# A minibinder against a Microscillaceae Nudix hydrolase domain-containing protein

The starting design is a 68-residue minibinder that lays helices 1 and 3 against strands and loops of its target, a Nudix hydrolase domain-containing protein from Microscillaceae.

Target sequence: MPPNFRLKAFCLLLRDNQMLLSKHFDKNRNDYFVRPLGGTVEFQERSEDTLRREINEEIGAEIIEPQLVTVMEDIFDYRGEPYHDVVFLYHAKFADASWYQKDDIVCTEMDGAVFPTYWLSLEEIKENGYRLVPDGLEAVLKNTLLS

Starting design: NKDEEAEEEYYSLAYTIREALERGDIKEAEEAAKLLRKVKNDLPKLFRKAAEETLNFAERALEELRKQ

Modelled complex:
Amino acid sequence: MPPNFRLKAFCLLLRDNQMLLSKHFDKNRNDYFVRPLGGTVEFQERSEDTLRREINEEIGAEIIEPQLVTVMEDIFDYRGEPYHDVVFLYHAKFADASWYQKDDIVCTEMDGAVFPTYWLSLEEIKENGYRLVPDGLEAVLKNTLLS
Amino acid sequence: NKDEEAEEEYYSLAYTIREALERGDIKEAEEAAKLLRKVKNDLPKLFRKAAEETLNFAERALEELRKQ
């Protein structure tokens, strides 16, 4: 099958030292991974607009003050398929602050995939043995947003 | 541990449901959804909420497929 090339926009939503992450299971690796919410940039869509659209679609929230943190590459195999992602990594805030108090958020994708989400610190990710994706995100967080 | 086994079962059943629906396989989707209904109350709370949303999606998709 041909390789998958994707432009992704991911949103760092921070609560103290925690970030809101969806939890996934990789059956081929037999491990859990966690990632920021967001999705694929559509044709003729700016990544900032992708971010707003995807957060609203996935959890029903509005975000404000998106700020591009960096652009990352993520090259991996998943479910037997190779991927090449270019990731626009943003930091943003919830418009409605009540979202920071929610611990019951599920993320629903357009294809009907539903994932639980958790507020997790880097320490909690390590304690649970989760893989944080995209690769290199931990270093970005330590150098820019989490001190 | 029990929570990890239940969580993995959720991901497996949810994937089966979505794949069956994509292929238009009503019988496989119904069977997987039925099994998810049986096990959802054994799931941790947030996974139970995810299972309920998965089942809601599946019911809407099955309704559309049955019309064809």

On binder helix 1, Tyr10 and Tyr11 hydrogen-bond to the target's backbone, while Glu7 pairs with target Lys23. Helix 3 covers target Val106, Val114 and Pro116, and its Lys49 pairs with target Asp104.

Every structure and binding effect described here is computed, not measured. Each design is built from and compared with the reference, the best design so far. All changes are in the binder.

## 1. Tyr10Phe and Tyr11Ala

Problem: What happens when both tyrosines lose their hydroxyls, and one its ring?

Solution: Predicted affinity decreases sharply. In the reference, they hydrogen-bond to the backbone of target Val114 and Lys23, respectively. Neither replacement can do so, which may explain why no reliable bound arrangement emerges.

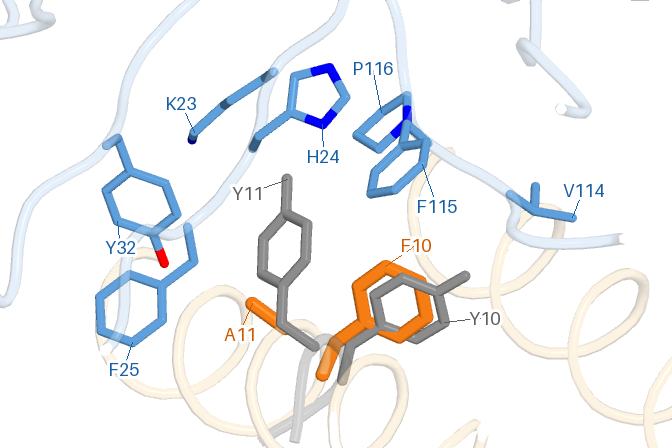
Tyr10Phe and Tyr11Ala, with old side chains in gray, new ones in orange and target residues, including Lys23 and Val114, in blue. Each close-up shows one of several predicted models, with close polar atoms joined by dashes; the discussion ignores those that don't recur across predictions.

## 2. Tyr10Leu and Tyr15Glu

Problem: How do leucine and glutamate fare in place of these helix 1 rings?

Solution: The calculation strongly disfavors them. Leucine cannot keep the hydrogen bond to target Val114, and the ring that lay against target Arg79 is gone. The binder's placement is uncertain, so new contacts cannot be assigned.

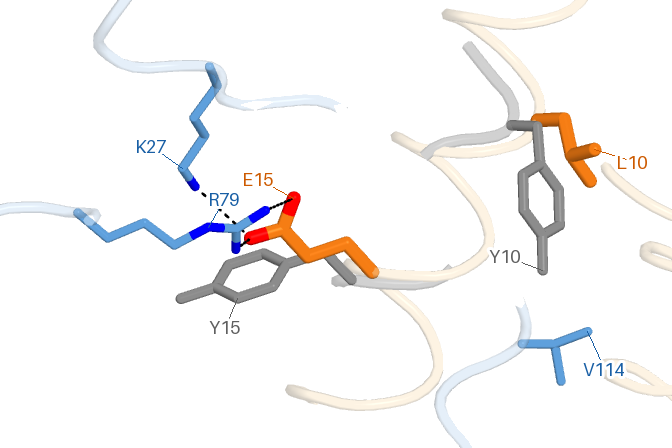
Tyr10Leu and Tyr15Glu with target Lys27, Arg79 and Val114.

## 3. Ala50Leu and Phe57Val

Problem: What if helix 3 gains bulk at one position and sheds it at another?

Solution: The design is far inferior by the score. Leu50 extends alanine's contact with target Val114 to Val106 and Pro116, while Val57 keeps target Gly112 but loses Asp111. Helix 1 contacts also shift. Leucine may be too large, or the Phe57 ring may be needed.

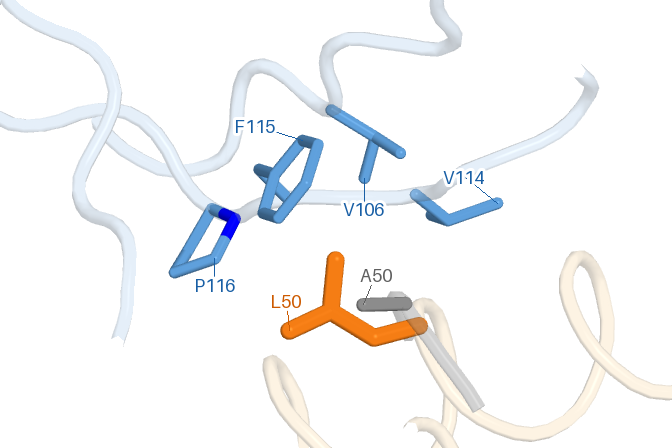
Ala50Leu with target Val106, Val114, Phe115 and Pro116.

## 4. Glu7Met and Lys49Asn

Problem: What follows from neutralizing two interface charges?

Solution: This is expected to reduce affinity greatly, and no dependable pose is found. In the reference, Glu7 and Lys49 form salt bridges with target Lys23 and Asp104, respectively. Neutral side chains cannot, a likely source of the loss.

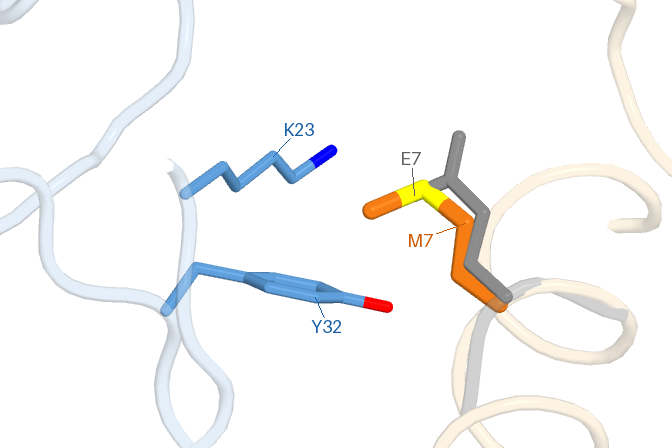
Glu7Met, overlaid on the reference pose, with target Lys23 and Tyr32.

## 5. Ala50Ser and Phe57Glu

Problem: How does a more polar helix 3 compare?

Solution: It is computed to be highly unfavorable, with the binding mode unresolved. Ala50 originally touches target Val114, and Phe57 rests on target Asp111 and Gly112. Serine may suit the nonpolar surface poorly, and glutamate may repel the aspartate.

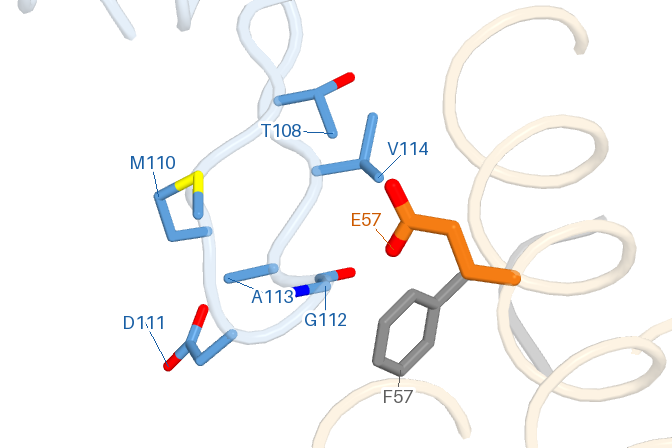
Phe57Glu, overlaid on the reference pose, with target Asp111, Gly112 and Val114.

## 6. Ser12Glu and Ala50Val

Problem: What do an added acid and a small branched side chain do?

Solution: Predicted affinity increases, and this design becomes the reference. Ser12 had no steady partner, whereas Glu12 forms salt bridges with target Lys27 and Arg79. Val50 reaches beyond target Val114 to Val106, Phe115 and Pro116, plausibly burying more nonpolar surface. Either change, or both, could account for the gain.

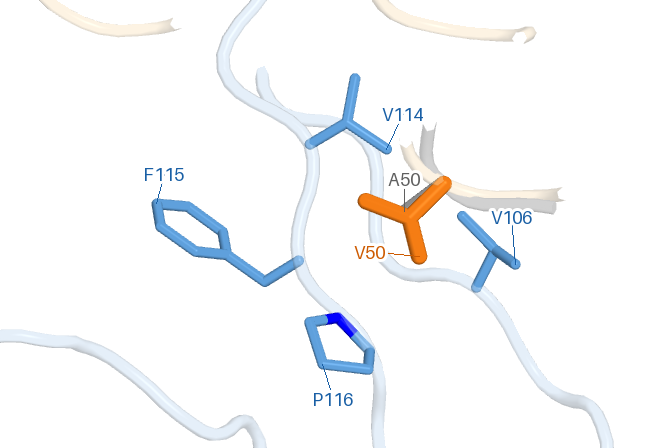
Ala50Val with target Val106, Val114, Phe115 and Pro116.

## 7. Leu46Phe

Problem: Does an aromatic ring at this helix 3 position make a difference?

Solution: Predicted affinity is about the same, so Leu46 stays. Phenylalanine keeps leucine's contacts with target Asp104, Pro116 and Tyr118 and adds Ile105 and Val106. Touching more of the target does not necessarily improve a design.

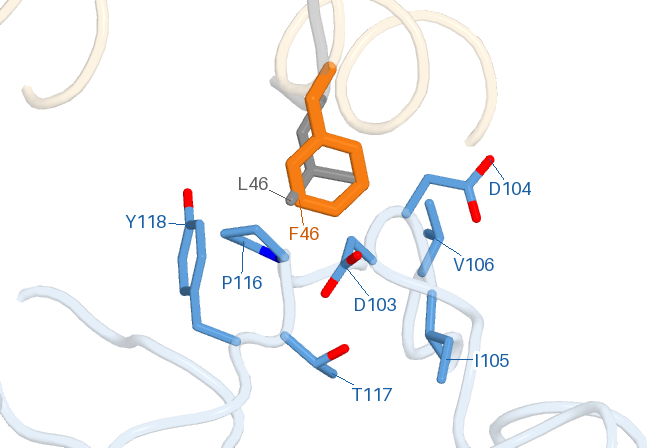
Leu46Phe with target Asp104, Ile105, Val106, Pro116 and Tyr118.

## 8. Tyr11Thr and Tyr15Gln

Problem: What happens when smaller polar residues replace these tyrosines?

Solution: The pair is heavily disfavored by the calculation. Tyr11 lies against target Lys23, His24, Phe25, Tyr32 and Phe115; threonine retains only Phe25 and loses the backbone hydrogen bond. Gln15 merely grazes target Arg79. Emptying the largely aromatic site around Tyr11 probably contributes.

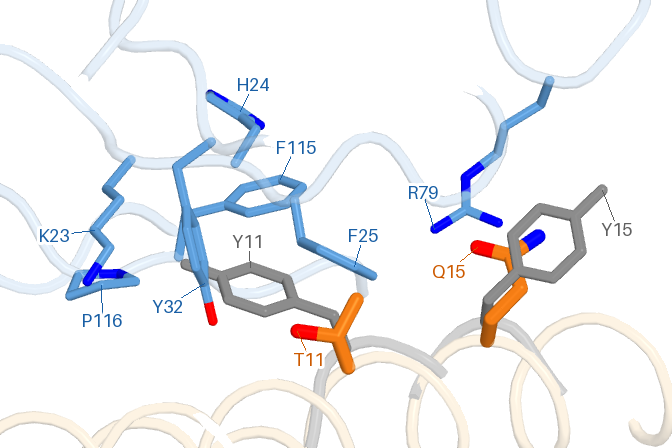
Tyr11Thr and Tyr15Gln with target Lys23, Phe25, Tyr32 and Arg79.

## 9. Phe47Ala

Problem: What is the effect of trimming this helix 3 ring to a methyl group?

Solution: The design is inferior by the score. Phe47 rests against target Pro116, while alanine makes no lasting contact. Aromatic rings pack well on proline, so losing this pairing is a plausible cause.

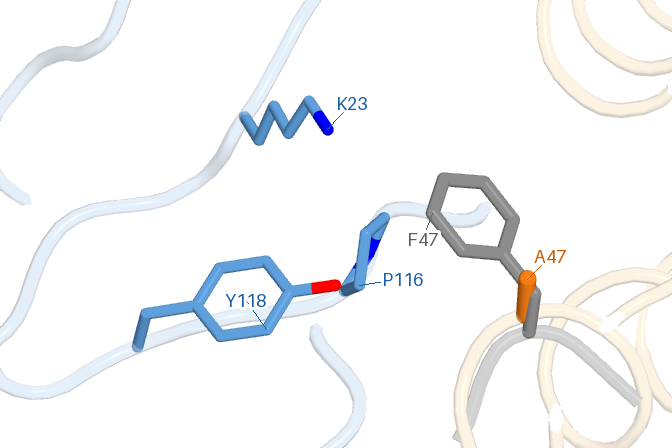
Phe47Ala with target Lys23, Pro116 and Tyr118.

## 10. Tyr10Trp and Tyr11Phe

Problem: How do other aromatics compare with the neighboring tyrosines?

Solution: Predicted affinity decreases steeply. Trp10 hardly reaches target Val114. Phe11 preserves the ring's packing but cannot hydrogen-bond to target Lys23. Both backbone bonds vanish, suggesting that aromatic bulk alone is insufficient for this pair.

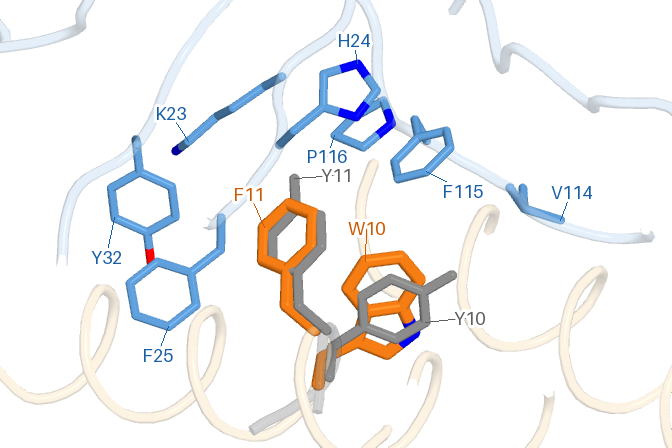
Tyr10Trp and Tyr11Phe with target Lys23, Phe25, Val114 and Phe115.

## 11. Tyr11Leu and Tyr15Phe

Problem: What if both positions become purely hydrophobic?

Solution: The combination is computed to be very unfavorable. Leu11 still touches target His24, Phe25, Tyr32 and Phe115, but loses both packing and hydrogen bonding with Lys23. Phe15 stays against target Arg79, so suspicion falls on position 11.

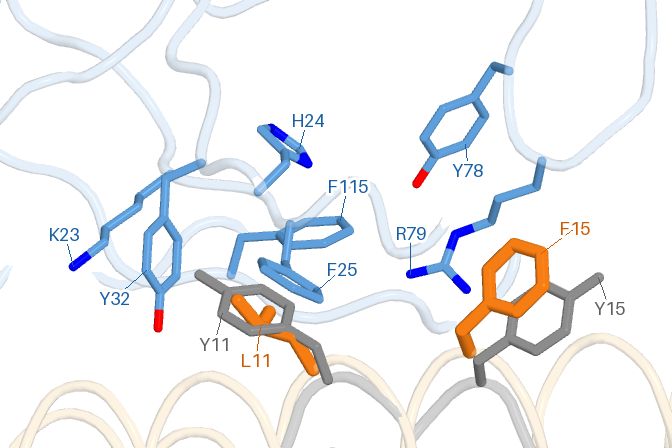
Tyr11Leu and Tyr15Phe with target Lys23, Phe25, Tyr32 and Arg79.

## 12. Glu7Lys and Phe57Lys

Problem: What does a new lysine on each contacting helix do?

Solution: The changes are expected to reduce affinity substantially, and the binder cannot be placed with confidence. Lys7 would put a positive charge near target Lys23, formerly a salt-bridge partner. Lys57 gives up the flat ring that covered target Asp111 and Gly112. Either could be responsible.

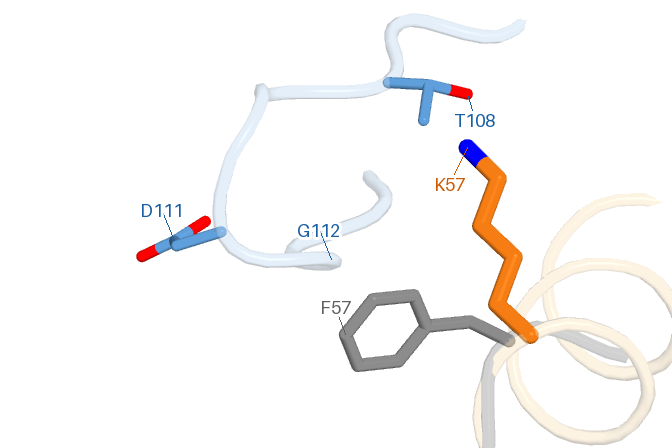
Phe57Lys, overlaid on the reference pose, with target Thr108, Asp111 and Gly112.

## 13. Tyr15Phe

Problem: What does removing this hydroxyl do on its own?

Solution: The calculation shows no clear preference, and Tyr15 is kept. Either ring lies against target Arg79, so the hydroxyl appears dispensable. This further implicates Tyr11Leu in design 11.

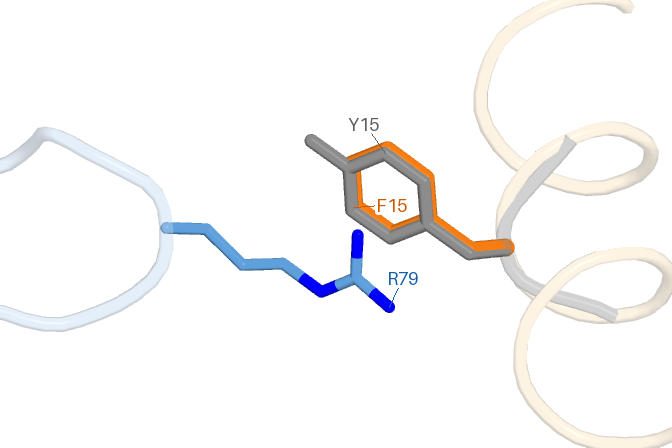
Tyr15Phe with target Arg79.

## 14. Glu12Tyr

Problem: How does tyrosine compare with the glutamate from design 6?

Solution: The two are roughly level by the score, and Glu12 remains. Tyrosine loses the salt bridges to target Lys27 and Arg79 and finds no stable partner. Those loop contacts may be worth little, which hints that Val50 drives the gain in design 6.

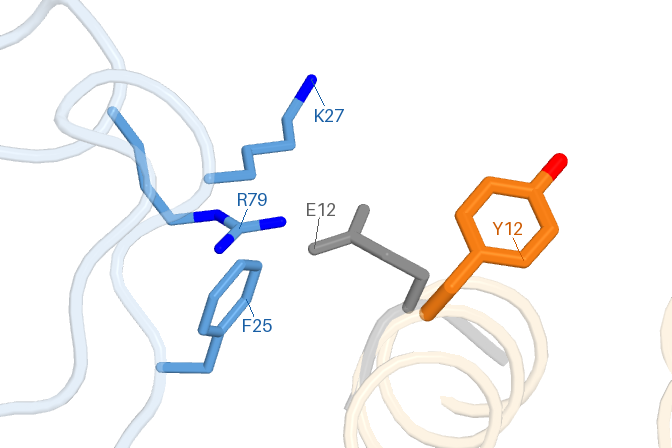
Glu12Tyr with target Phe25, Lys27 and Arg79.

## 15. Tyr11Leu

Problem: What does this leucine do as the only change?

Solution: It causes a large decrease in predicted affinity. Leucine again meets the target's aromatic residues but neither touches target Lys23 nor bonds to its backbone. This change suffices to explain design 11, and suggests that the site needs tyrosine's reach and hydroxyl.

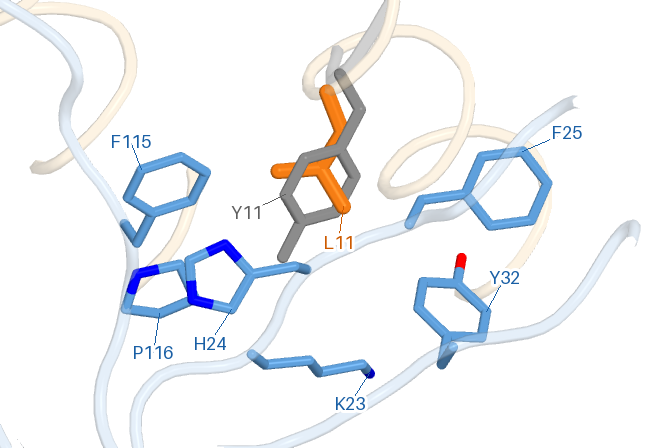
Tyr11Leu with target Lys23, His24, Phe25, Tyr32 and Phe115.

## 16. Glu8Val

Problem: What happens when this helix 1 acid becomes nonpolar?

Solution: The change is favored by the calculation and joins the reference. Glu8 touched target Phe25 and Tyr32; valine touches only Phe25, while binder Glu7 regains a hydrogen bond to target Tyr32 that was lost in design 6. A nonpolar group probably suits the phenyl ring better than a charge does.

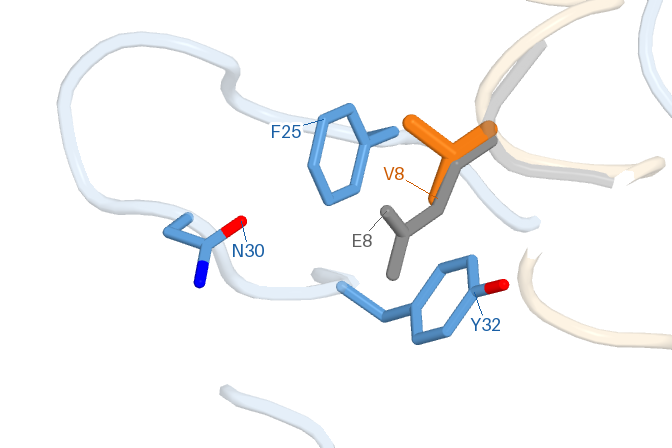
Glu8Val with target Phe25, Asn30 and Tyr32.

## 17. Val8Pro and Val50Ala

Problem: How do proline and alanine compare with the two acquired valines?

Solution: They are computed to be unfavorable, so both valines stay. Pro8 still meets target Phe25, though proline can strain a helix. Ala50 keeps target Val114 but loses Val106, Phe115 and Pro116. This fits a packing role for Val50 without isolating it.

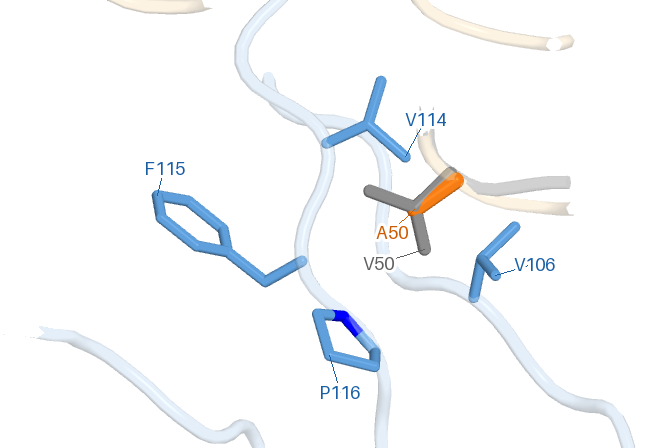
Val50Ala with target Val106, Val114, Phe115 and Pro116.

## 18. Tyr10Lys

Problem: What if a flexible, charged hydrogen-bond donor replaces this tyrosine?

Solution: The design is far inferior by the score, and no trustworthy complex is predicted. Tyrosine's rigid ring presumably holds its hydroxyl against the backbone of target Val114, a geometry that lysine would struggle to reproduce.

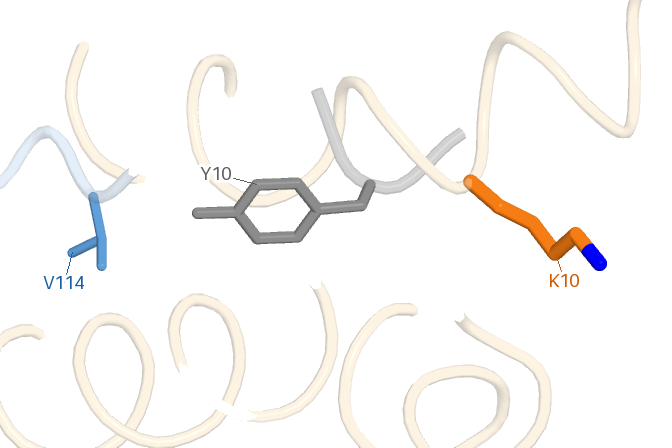
Tyr10Lys, overlaid on the reference pose, with target Val114.

## What this target wants from a binder

The best design overall is design 16, which carries Glu8Val, Ser12Glu and Ala50Val. The calculation favors it over the start and predicts its interface with confidence.

Final design: NKDEEAEVEYYELAYTIREALERGDIKEAEEAAKLLRKVKNDLPKLFRKVAEETLNFAERALEELRKQ

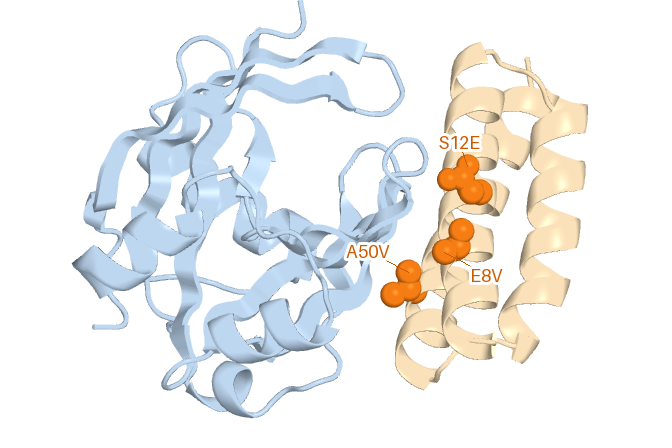
The final complex, with the target in pale blue, the binder in pale orange and side chains that differ from the start as orange spheres.

The predictions favor tyrosines at binder positions 10 and 11, hydrogen-bonded to the backbone of target Val114 and Lys23. Every design replacing either fares far worse. Around them, the preference is for well-fitted nonpolar groups: Val8 on target Phe25, Phe47 on target Pro116, and probably Val50 on the patch around target Val114.

Glu7, Lys49 and Phe57 appear worth keeping, the first two for their salt bridges and the last for its packing, although each is changed only alongside another residue. Positions 12, 15 and 46 are more tolerant, accepting tyrosine, phenylalanine and phenylalanine, respectively, with little predicted effect.

The predictions argue against giving up the two tyrosines' backbone hydrogen bonds or trimming Phe47 to alanine. Less certainly, they also discourage leucine or serine at position 50, proline at position 8, and a positive charge facing target Lys23.